The RCK C-terminal domain of Mycoplasma genitalium protein MG323 poses a mixed chemical problem. Its site is built largely of strands, where nonpolar side chains lie beside polar groups, so an antibody must cover a greasy surface while supplying hydrogen-bond partners. All structures and binding outcomes here are computed predictions, not assay results.

Target sequence: HGLENEIINLGNEIIFIRSAVNNKAFFNKRLEEINFRQNTDANIISIMRSNKTVVFPLGPNTEIQPGDIITAVCQQKSLNKYLNYINP

Starting antibody Fv: VH: EVQLVESGGGVVQPGGSLRLSCAASGFTFIGLLTSWIRQAPGKGLEWVSGIIVVLGETYYRDSVKGRFTISRDNSRKTLYLQMNSLRAEDTAVYYCARSDLDPSGSLAMAYWGQGTTVTVSS VL: DIVMTQTPLSLPVTPGEPASISCRSNQDLLFLKDNNSLEWYLQKPGQSPRLLIYKASNRASGVPDRFSGSGAGTDFTLRISRVEAEDVGVYYCMQNYQFPYTFGQGTKVDIK

The two are predicted to dock like this:
Amino acid sequence: HGLENEIINLGNEIIFIRSAVNNKAFFNKRLEEINFRQNTDANIISIMRSNKTVVFPLGPNTEIQPGDIITAVCQQKSLNKYLNYINP
Amino acid sequence: EVQLVESGGGVVQPGGSLRLSCAASGFTFIGLLTSWIRQAPGKGLEWVSGIIVVLGETYYRDSVKGRFTISRDNSRKTLYLQMNSLRAEDTAVYYCARSDLDPSGSLAMAYWGQGTTVTVSS
Amino acid sequence: DIVMTQTPLSLPVTPGEPASISCRSNQDLLFLKDNNSLEWYLQKPGQSPRLLIYKASNRASGVPDRFSGSGAGTDFTLRISRVEAEDVGVYYCMQNYQFPYTFGQGTKVDIK
């Protein structure tokens, strides 16, 4: 219940994903510490905070916080890797 | 609250060039996919070109490939369509349309401009 | 290129009655489990197109609930449960399964 993923096909096996982050290991960690690209093959683009503030552009010192919704782009083949990492 | 405004249309002879602009206003500047879509007089909609902004990847319908170039200027939140070697069949109203990063909005092409008219005639 | 075929091309309607528009693709548009890469747009006279439906069945923000989309794979339907005068215009389906994106021919809806 409460599926938080919105997926839009951008064409040619490229997808846009909007996802809630539930992996507690990420909370209050910087993006640099998470190795997000390496572990997901996804390009994180922006973060929406629980107060609806959008963080963009992102930097290595940007932190993931509880209640964040992440916007990312990846290839379709990486979708499960991405989902398993952010919401194991 | 994103507003898209196209400009740069006009009358040009076959073989000529025009550069269309699509200016975005508001505080959400990233279009994940922004497209140029055209409509010839009395005809339906035709997708022409698109850019996945964050990847820098560009796509074109075959009939314009090599003649049209889509590009952007993020400092001004403006997208361009450079149209070279124009032909009579390129005569149309050109719209820009895009999805947005607004978390409350649709990820599909929810935002459209009012269009700019290109007429290619001798 | 994916070919999108709409029927009918012209649809005279009586206010208050339901209306349906069919869209068929020559290729399966199912991208993922229930993610059909099919959108519906309305272009009212003298206006720019407006997104109505995305992913075959999701209404865009601000679209009245009398509009609904259904279908999967290659066959899709836009339904207006009770047509109003403001619904006049040309309706287009569009696939976003792959580039180039392609539209159907359009269905002109008129009150009559």
């Amino acid at each position: 219940h409460g599926l938080e993923n919105e997926i839009i096909n951008l064409g040619n096996e490229i997808i846009f994903i909007r996802s809630a982050v539930n992996n507690k290991a990420f909370f209050n960690k910087r993006l640099e510490e998470i190795n997000f690209r390496q572990n997901t093959d996804a390009n994180i683009i922006s973060i929406m905070r629980s107060n609806k503030t959008v963080v963009f552009p992102l930097g290595p010192n940007t932190e993931i916080q509880p209640g964040d919704i992440i916007t990312a782009v990846c290839q379709q083949k990486s979708l499960n890797k991405y989902l398993n990492y952010i919401n194991p | 609250e994103v507003q898209l405004v196209e400009s740069g249309g006009g009358v040009v002879q076959p073989g000529g060039s025009l550069r269309l602009s699509c200016a975005a206003s508001g505080f959400t500047f990233i279009g994940l996919l922004t497209s140029w879509i055209r409509q010839a007089p009395g005809k339906g909609l035709e997708w022409v070109s698109g850019i996945i902004v964050v990847l820098g990847e560009t796509y074109y319908r075959d009939s314009v490939k090599g003649r049209f170039t889509i590009s952007r200027d993020n400092s001004r939140k403006t997208l361009y369509l450079q149209m070279n070697s124009l032909r009579a069949e390129d005569t149309a109203v050109y719209y820009c349309a895009r999805s947005d990063l607004d978390p409350s909005g649709s990820l599909a092409m929810a935002y459209w401009g009012q269009g700019t008219t290109v007429t290619v005639s001798s | 290129d994916i070919v999108m075929t709409q029927t009918p091309l012209s649809l005279p309607v009586t206010p208050g009655e339901p209306a349906s528009i069919s869209c068929r693709s020559n290729q399966d548009l199912l991208f993922l489990k229930d993610n059909n890469s099919l959108e519906w747009y309305l272009q009212k006279p003298g206006q720019s197109p407006r997104l109505l439906i995305y992913k075959a069945s999701n209404r865009a923000s601000g679209v009245p609930d009398r509009f609904s989309g259904s279908g999967a794979g290659t066959d899709f339907t836009l339904r207006i449960s009770r047509v109003e005068a403001e619904d006049v215009g040309v309706y287009y389906c569009m696939q976003n399964y792959q580039f180039p994106y392609t539209f159907g021919q359009g269905t002109k809806v008129d009150i009559k």

H: and L: mark the binder's heavy and light chains, and unprefixed residues belong to the target. Numbering is sequential along each chain. Each variant is made from, and compared with, the running best, initially the starting design.

## Variant 1

Problem: Is predicted binding diminished by L:p.Tyr97Gln with L:p.Tyr101Thr?

Solution: Yes, diminished. In CDR-L3, L:Tyr97 hydrogen-bonds through its backbone to Asn9, and L:Tyr101 bonds to the Leu10 backbone. The variant has no reliable pose. Threonine may be too short to replace the latter bond, but neither mutation is tested alone. Both are dropped.

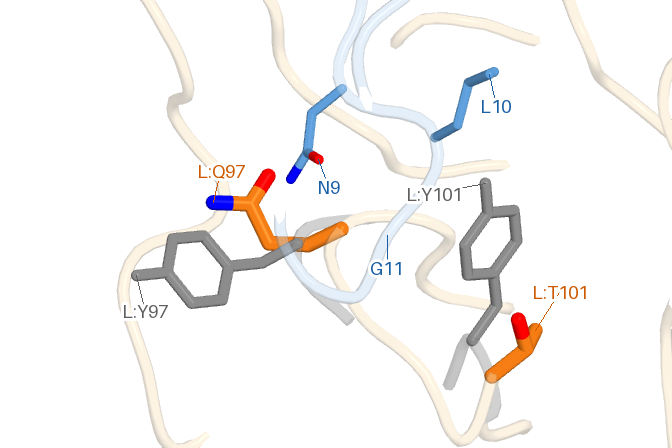
L:p.Tyr97Gln and L:p.Tyr101Thr beside Asn9, Leu10 and Gly11, with old side chains gray, new ones orange and target residues blue. Dashes in these pictures mark polar contacts in a single prediction; a bond that most other predictions lack is treated as absent in the text.

## Variant 2

Problem: What is H:p.Ser99Ile likely to do to binding?

Solution: Likely enhance it. Neither residue at this CDR-H3 position touches the target consistently, so contacts do not explain the gain. Isoleucine might support the loop from within. This becomes the running best.

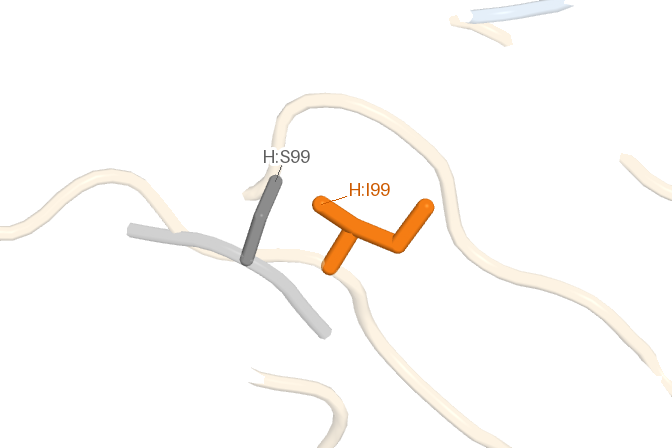
H:p.Ser99Ile, with no target residue near enough to draw.

## Variant 3

Problem: Do L:p.Ala60Phe, L:p.Asn96Ala and L:p.Phe99Leu make a weaker predicted binder?

Solution: Yes, far weaker. In CDR-L3, alanine loses L:Asn96's hydrogen bond to the Asn9 backbone. Leucine only grazes Leu10 and Gly11, whereas L:Phe99 lies against both and bonds through its backbone to Asn12. L:Tyr101 also loses its bond, though L:Phe31 gains Ile7. Position 60, in CDR-L2, stays clear of the target. The CDR-L3 losses probably matter most, and nothing is kept.

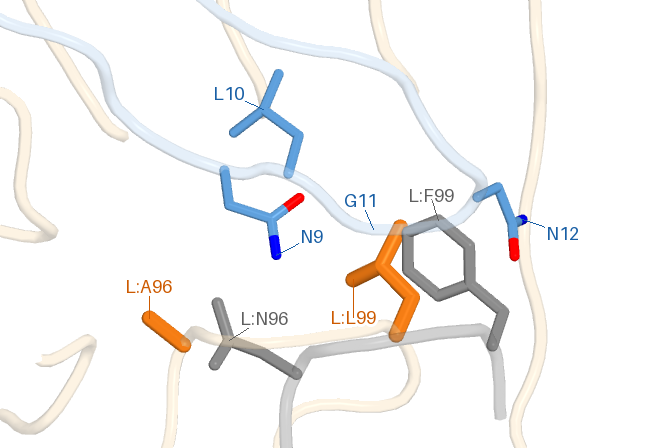
L:p.Phe99Leu and L:p.Asn96Ala beside Asn9, Leu10, Gly11 and Asn12.

## Variant 4

Problem: What is the predicted binding verdict on H:p.Ile52Trp?

Solution: Strongly unfavorable: much weaker binding. H:Ile52 in CDR-H2 rests against Ile14, and with tryptophan no dependable pose emerges. The large, rigid indole probably cannot fit where a compact aliphatic group sits. Isoleucine stays.

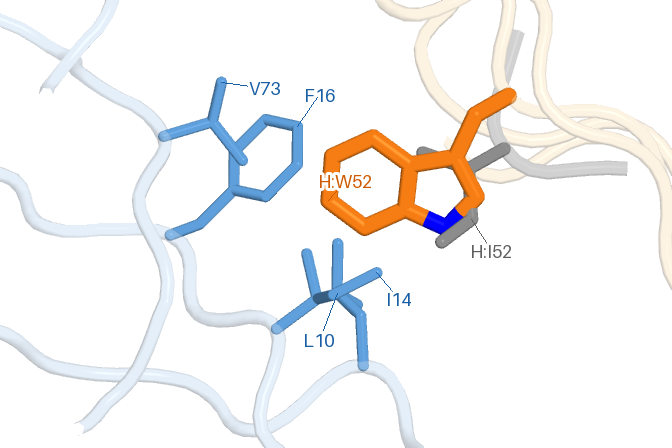
H:p.Ile52Trp near Leu10, Ile14, Phe16 and Val73.

## Variant 5

Problem: Does the H:p.Leu107Phe variant retain less predicted affinity than the running best?

Solution: No, it retains about the same. In the running best, this CDR-H3 leucine only brushes Glu6, while phenylalanine presses against Glu6, Ile8 and Phe16. The ring apparently fits, but the added contact brings no clear benefit, and it is not adopted.

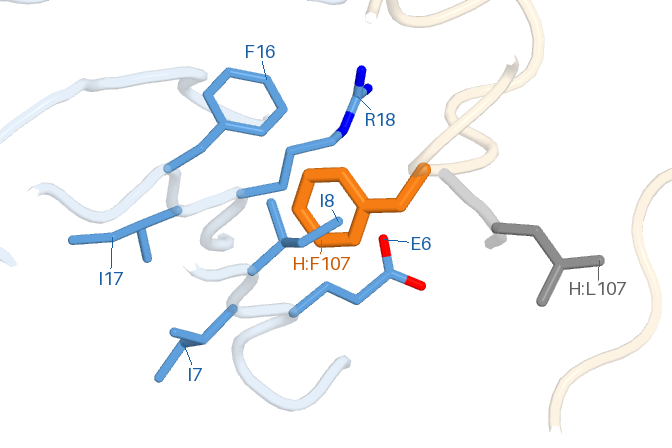
H:p.Leu107Phe near Glu6, Ile8, Phe16 and Arg18.

## Variant 6

Problem: Do L:p.Phe31Asn, L:p.Asn96Gln and L:p.Phe99Ser strengthen or weaken the modelled complex?

Solution: They weaken it. L:Phe31 in CDR-L1 covers Asn9, Ile15 and Gln76, but asparagine reaches only Asn9, and neighboring L:Leu32 loses Ile7. L:Gln96 preserves the Asn9 backbone bond. L:Ser99 bonds to Asn12 but gives up packing on Leu10 and Gly11. New contacts elsewhere, including an L:Tyr101 bond to Asn12, seem not to repay the lost aromatic cover. The variant is discarded.

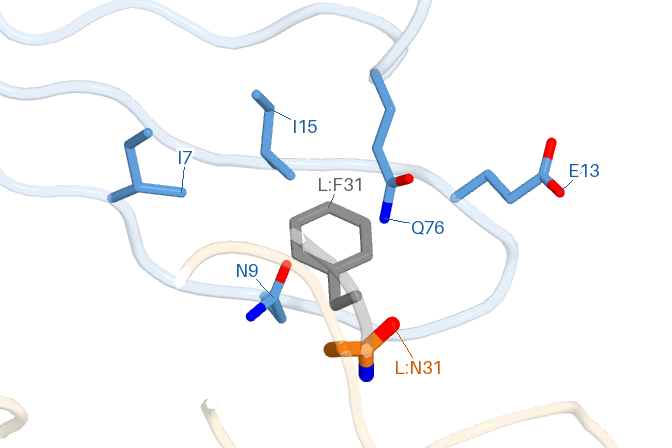
L:p.Phe31Asn near Ile7, Asn9, Ile15 and Gln76.

## Variant 7

Problem: Is predicted binding diminished by H:p.Ile52Tyr, H:p.Leu55Asp and H:p.Pro103Ile?

Solution: Yes, greatly. The original residues touch Ile14, Val73, and Met48 with Val54, respectively, and the variant cannot be placed with confidence. Another ring at position 52 may crowd the interface, aspartate would put a charge against nonpolar Val73, and losing proline may reshape CDR-H3. Their shares cannot be separated, and none is retained.

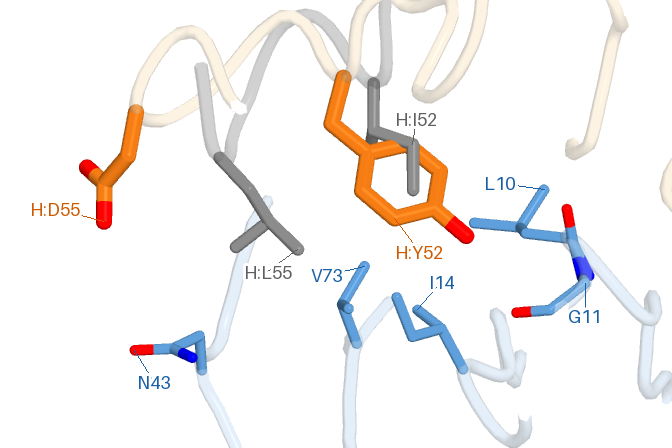
H:p.Ile52Tyr and H:p.Leu55Asp near Ile14, Asn43 and Val73, with the variant laid onto the earlier pose.

## Variant 8

Problem: What is H:p.Pro103Tyr likely to do to binding?

Solution: Likely diminish it sharply. H:Pro103 nestles against Met48 and Val54 while its backbone bonds to Arg18. Tyrosine leaves no trustworthy pose. Like isoleucine, it is bulkier and lacks proline's backbone constraint, either of which could matter. Proline stays.

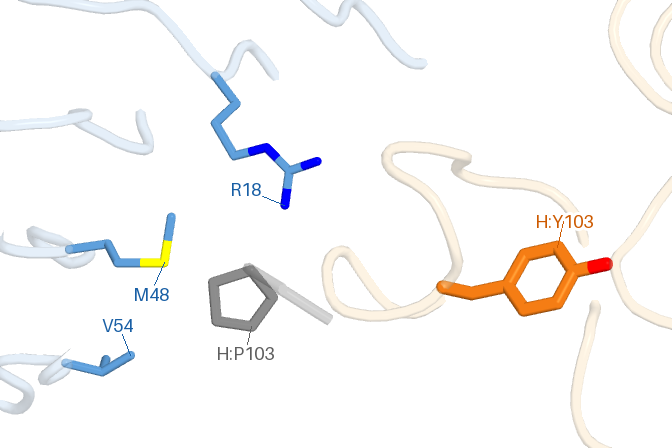
H:p.Pro103Tyr near Arg18, Met48 and Val54, with the variant laid onto the earlier pose.

## Variant 9

Problem: Do H:p.Leu32Arg, L:p.Phe31Asp and L:p.Phe99Gly make a weaker predicted binder?

Solution: Yes, much weaker. The pose changes. In CDR-H1, arginine merely skims Asn12 and Phe16, where leucine packed against Phe16. L:Asp31 ends up by Arg37 and Gln38, and L:Gly99 by Phe56, Pro57 and Leu58, both with little contact. Stripping nonpolar side chains from both chains plausibly removes the original anchorage. All are rejected.

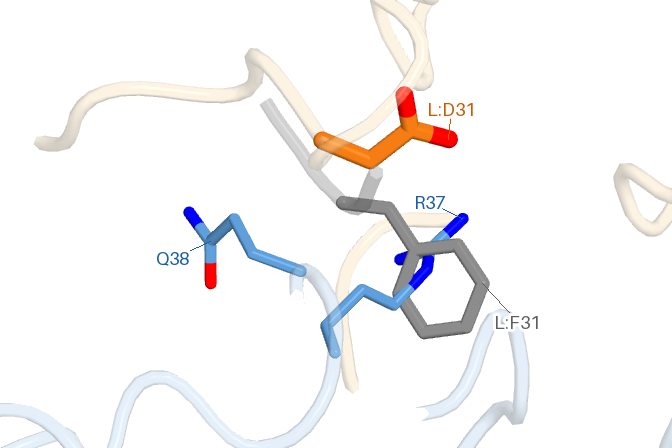
L:p.Phe31Asp near Arg37 and Gln38, with the old binder laid onto the new pose.

## Variant 10

Problem: What is the predicted binding verdict on H:p.Tyr59Ser, H:p.Ser106Glu and L:p.Asn96Tyr?

Solution: Strongly unfavorable: far weaker binding. H:Glu106 in CDR-H3 gains a salt bridge to Arg18, but H:Ser59 in CDR-H2 loses tyrosine's light touch on Asn12 and Ile14. L:Tyr96 packs against Asn9 and bonds to it through its own backbone, replacing asparagine's bond to the target backbone. L:Phe99 loses its Leu10 packing and Asn12 bond. Disturbing CDR-L3 may outweigh the salt bridge. The running best stands.

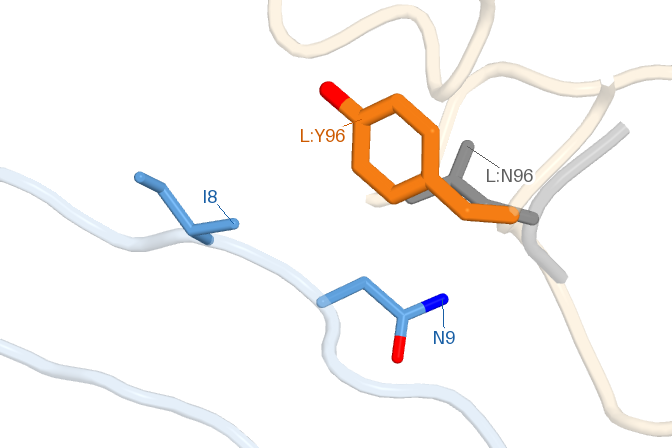
L:p.Asn96Tyr beside Ile8 and Asn9.

## Variant 11

Problem: Does the variant with H:p.Thr58Lys and L:p.Tyr97Leu retain less predicted affinity than the running best?

Solution: No, roughly the same. Position 58, in CDR-H2, makes no lasting contact either way. L:Leu97 keeps the backbone-to-backbone bond with Asn12 and adds a backbone bond to Asn9, while H:Leu32 gains Leu10. Position 97 seems to work through its main chain, so variant 1 may have suffered from glutamine specifically or from losing L:Tyr101. Neither mutation is carried forward.

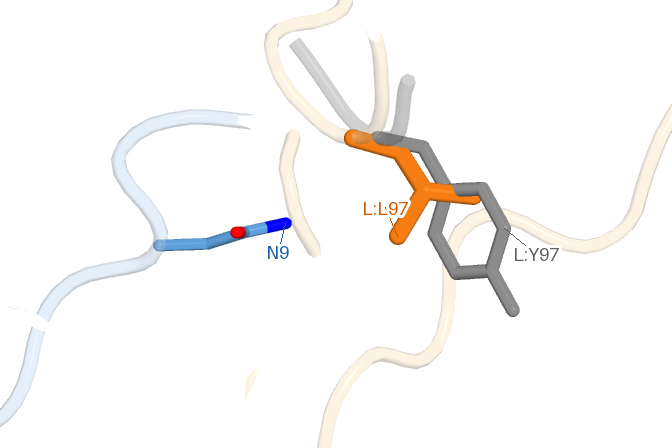
L:p.Tyr97Leu beside Asn9.

## Variant 12

Problem: Do H:p.Tyr59Phe, L:p.Asn96Leu and L:p.Gln98Thr strengthen or weaken the modelled complex?

Solution: They weaken it. H:Phe59 settles against Asn12, and position 98 in CDR-L3 remains marginal. Leucine, lacking asparagine's amide, loses the Asn9 backbone bond, and L:Phe99's bond to Asn12 also disappears. These losses are the likeliest cause, and the variant is set aside.

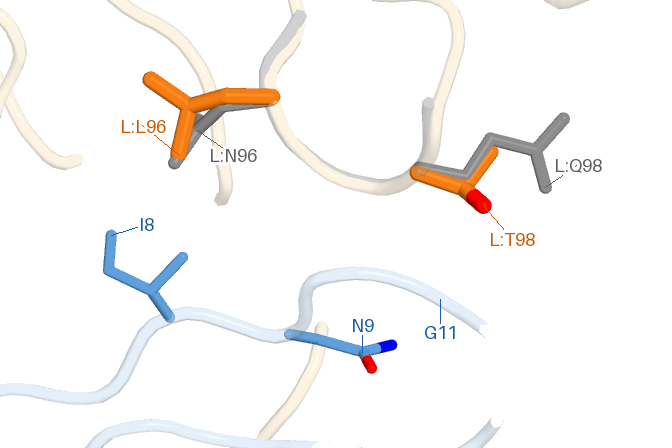
L:p.Asn96Leu and L:p.Gln98Thr near Ile8, Asn9 and Gly11, with the old binder laid onto the new pose.

## Variant 13

Problem: Is predicted binding diminished by H:p.Leu32Ile, H:p.Leu33Tyr and H:p.Leu107Ile?

Solution: No; it is enhanced. In CDR-H1, H:Ile32 adds Leu10 to its Phe16 contact, and H:Tyr33 just reaches Leu10. H:Ile107 lies against Glu6, Ile8, Phe16 and Arg18 and bonds through its backbone to Glu6. Isoleucine's branching may suit this strand surface, though no mutation can be credited alone. All three enter the running best.

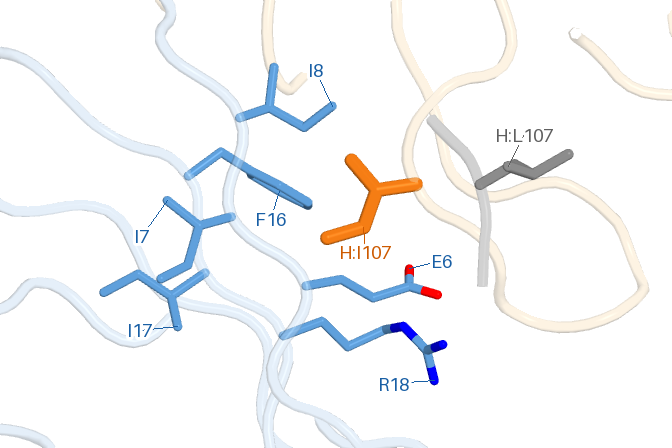
H:p.Leu107Ile near Glu6, Ile8, Phe16 and Arg18, with the old binder laid onto the new pose.

## Variant 14

Problem: What are H:p.Ile107Phe and L:p.Phe99Leu likely to do to binding?

Solution: Likely diminish it. H:Phe107 keeps isoleucine's contacts and adds Ile7 and Ile17, but L:Leu99 holds only Gly11, losing Leu10 and Asn12. L:Ser37 and L:Tyr97 lose their bonds to Asn9 and Asn12, while heavy-chain packing shifts. Since H:Phe107 is neutral in variant 5, suspicion falls on L:Leu99, although the background differs. Both are dropped.

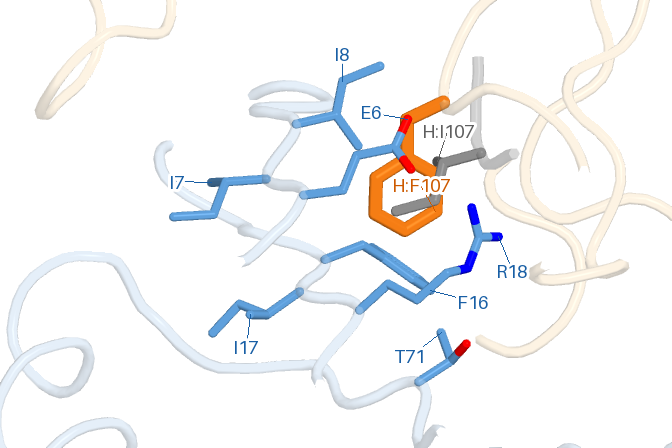
H:p.Ile107Phe near Glu6, Ile7, Ile8, Phe16, Ile17 and Arg18.

## Variant 15

Problem: Do H:p.Gly31Val and H:p.Tyr59Trp make a weaker predicted binder?

Solution: No, a stronger one. H:Trp59 lies against Asn12, which tyrosine only grazes, and L:Leu32 gains Leu79. Position 31, in CDR-H1, has no consistent contact before or after. The broader ring may help, but an indirect effect of valine is also possible. Both are kept.

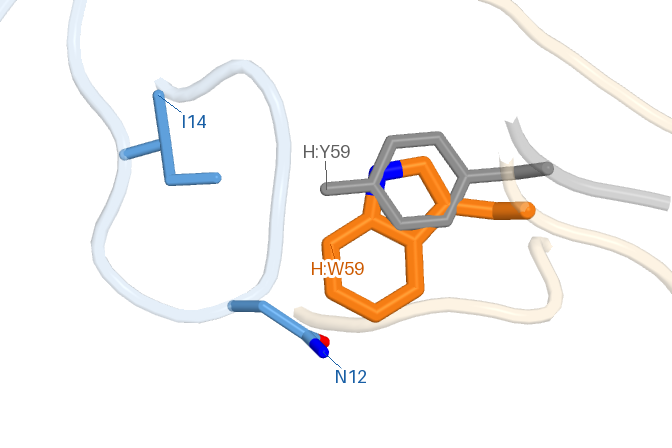
H:p.Tyr59Trp beside Asn12 and Ile14.

## The overall best

Variant 15 is the overall best, carrying H:p.Gly31Val, H:p.Leu32Ile, H:p.Leu33Tyr, H:p.Tyr59Trp, H:p.Ser99Ile and H:p.Leu107Ile. It is predicted to bind far better than the start, with moderate confidence in the modelled interface.

Final sequence: VH: EVQLVESGGGVVQPGGSLRLSCAASGFTFIVIYTSWIRQAPGKGLEWVSGIIVVLGETWYRDSVKGRFTISRDNSRKTLYLQMNSLRAEDTAVYYCARIDLDPSGSIAMAYWGQGTTVTVSS VL: DIVMTQTPLSLPVTPGEPASISCRSNQDLLFLKDNNSLEWYLQKPGQSPRLLIYKASNRASGVPDRFSGSGAGTDFTLRISRVEAEDVGVYYCMQNYQFPYTFGQGTKVDIK

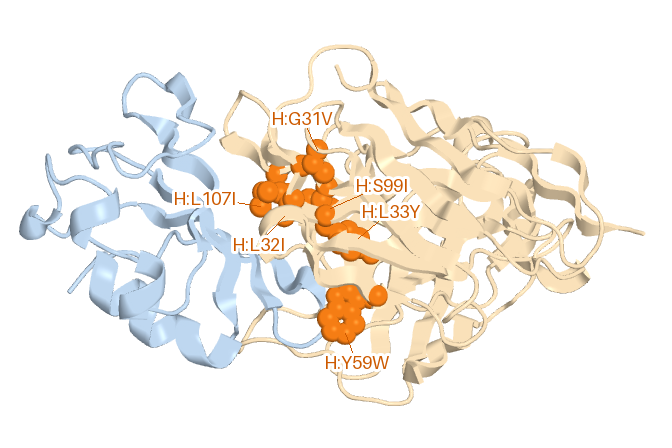
The final complex, with the target pale blue, the binder pale orange and side chains changed from the start as orange spheres.

## What this target wants

The predictions favor nonpolar heavy-chain cover over Ile8, Leu10, Ile14, Phe16 and Val73, supplied by isoleucines at H:32, H:52 and H:107 and leucines at H:55 and H:101. They also favor proline at H:103 and isoleucine at H:99, possibly for loop shape, and accommodate tryptophan at H:59 beside Asn12.

On the light chain, they favor keeping the rings of L:Phe31 and L:Phe99, with hydrogen bonds along Ile7 to Asn12 from L:Asn35, L:Ser37, L:Asn96, L:Tyr101 and the L:97 backbone.

They disfavor large rings at H:52 or H:103 and, on the evidence of combined mutations, charges at nonpolar contacts, smaller residues at L:31 or L:99, and loss of the amide at L:96. Extra contacts are no assurance of better predicted binding, especially when CDR-L3 loses its hold.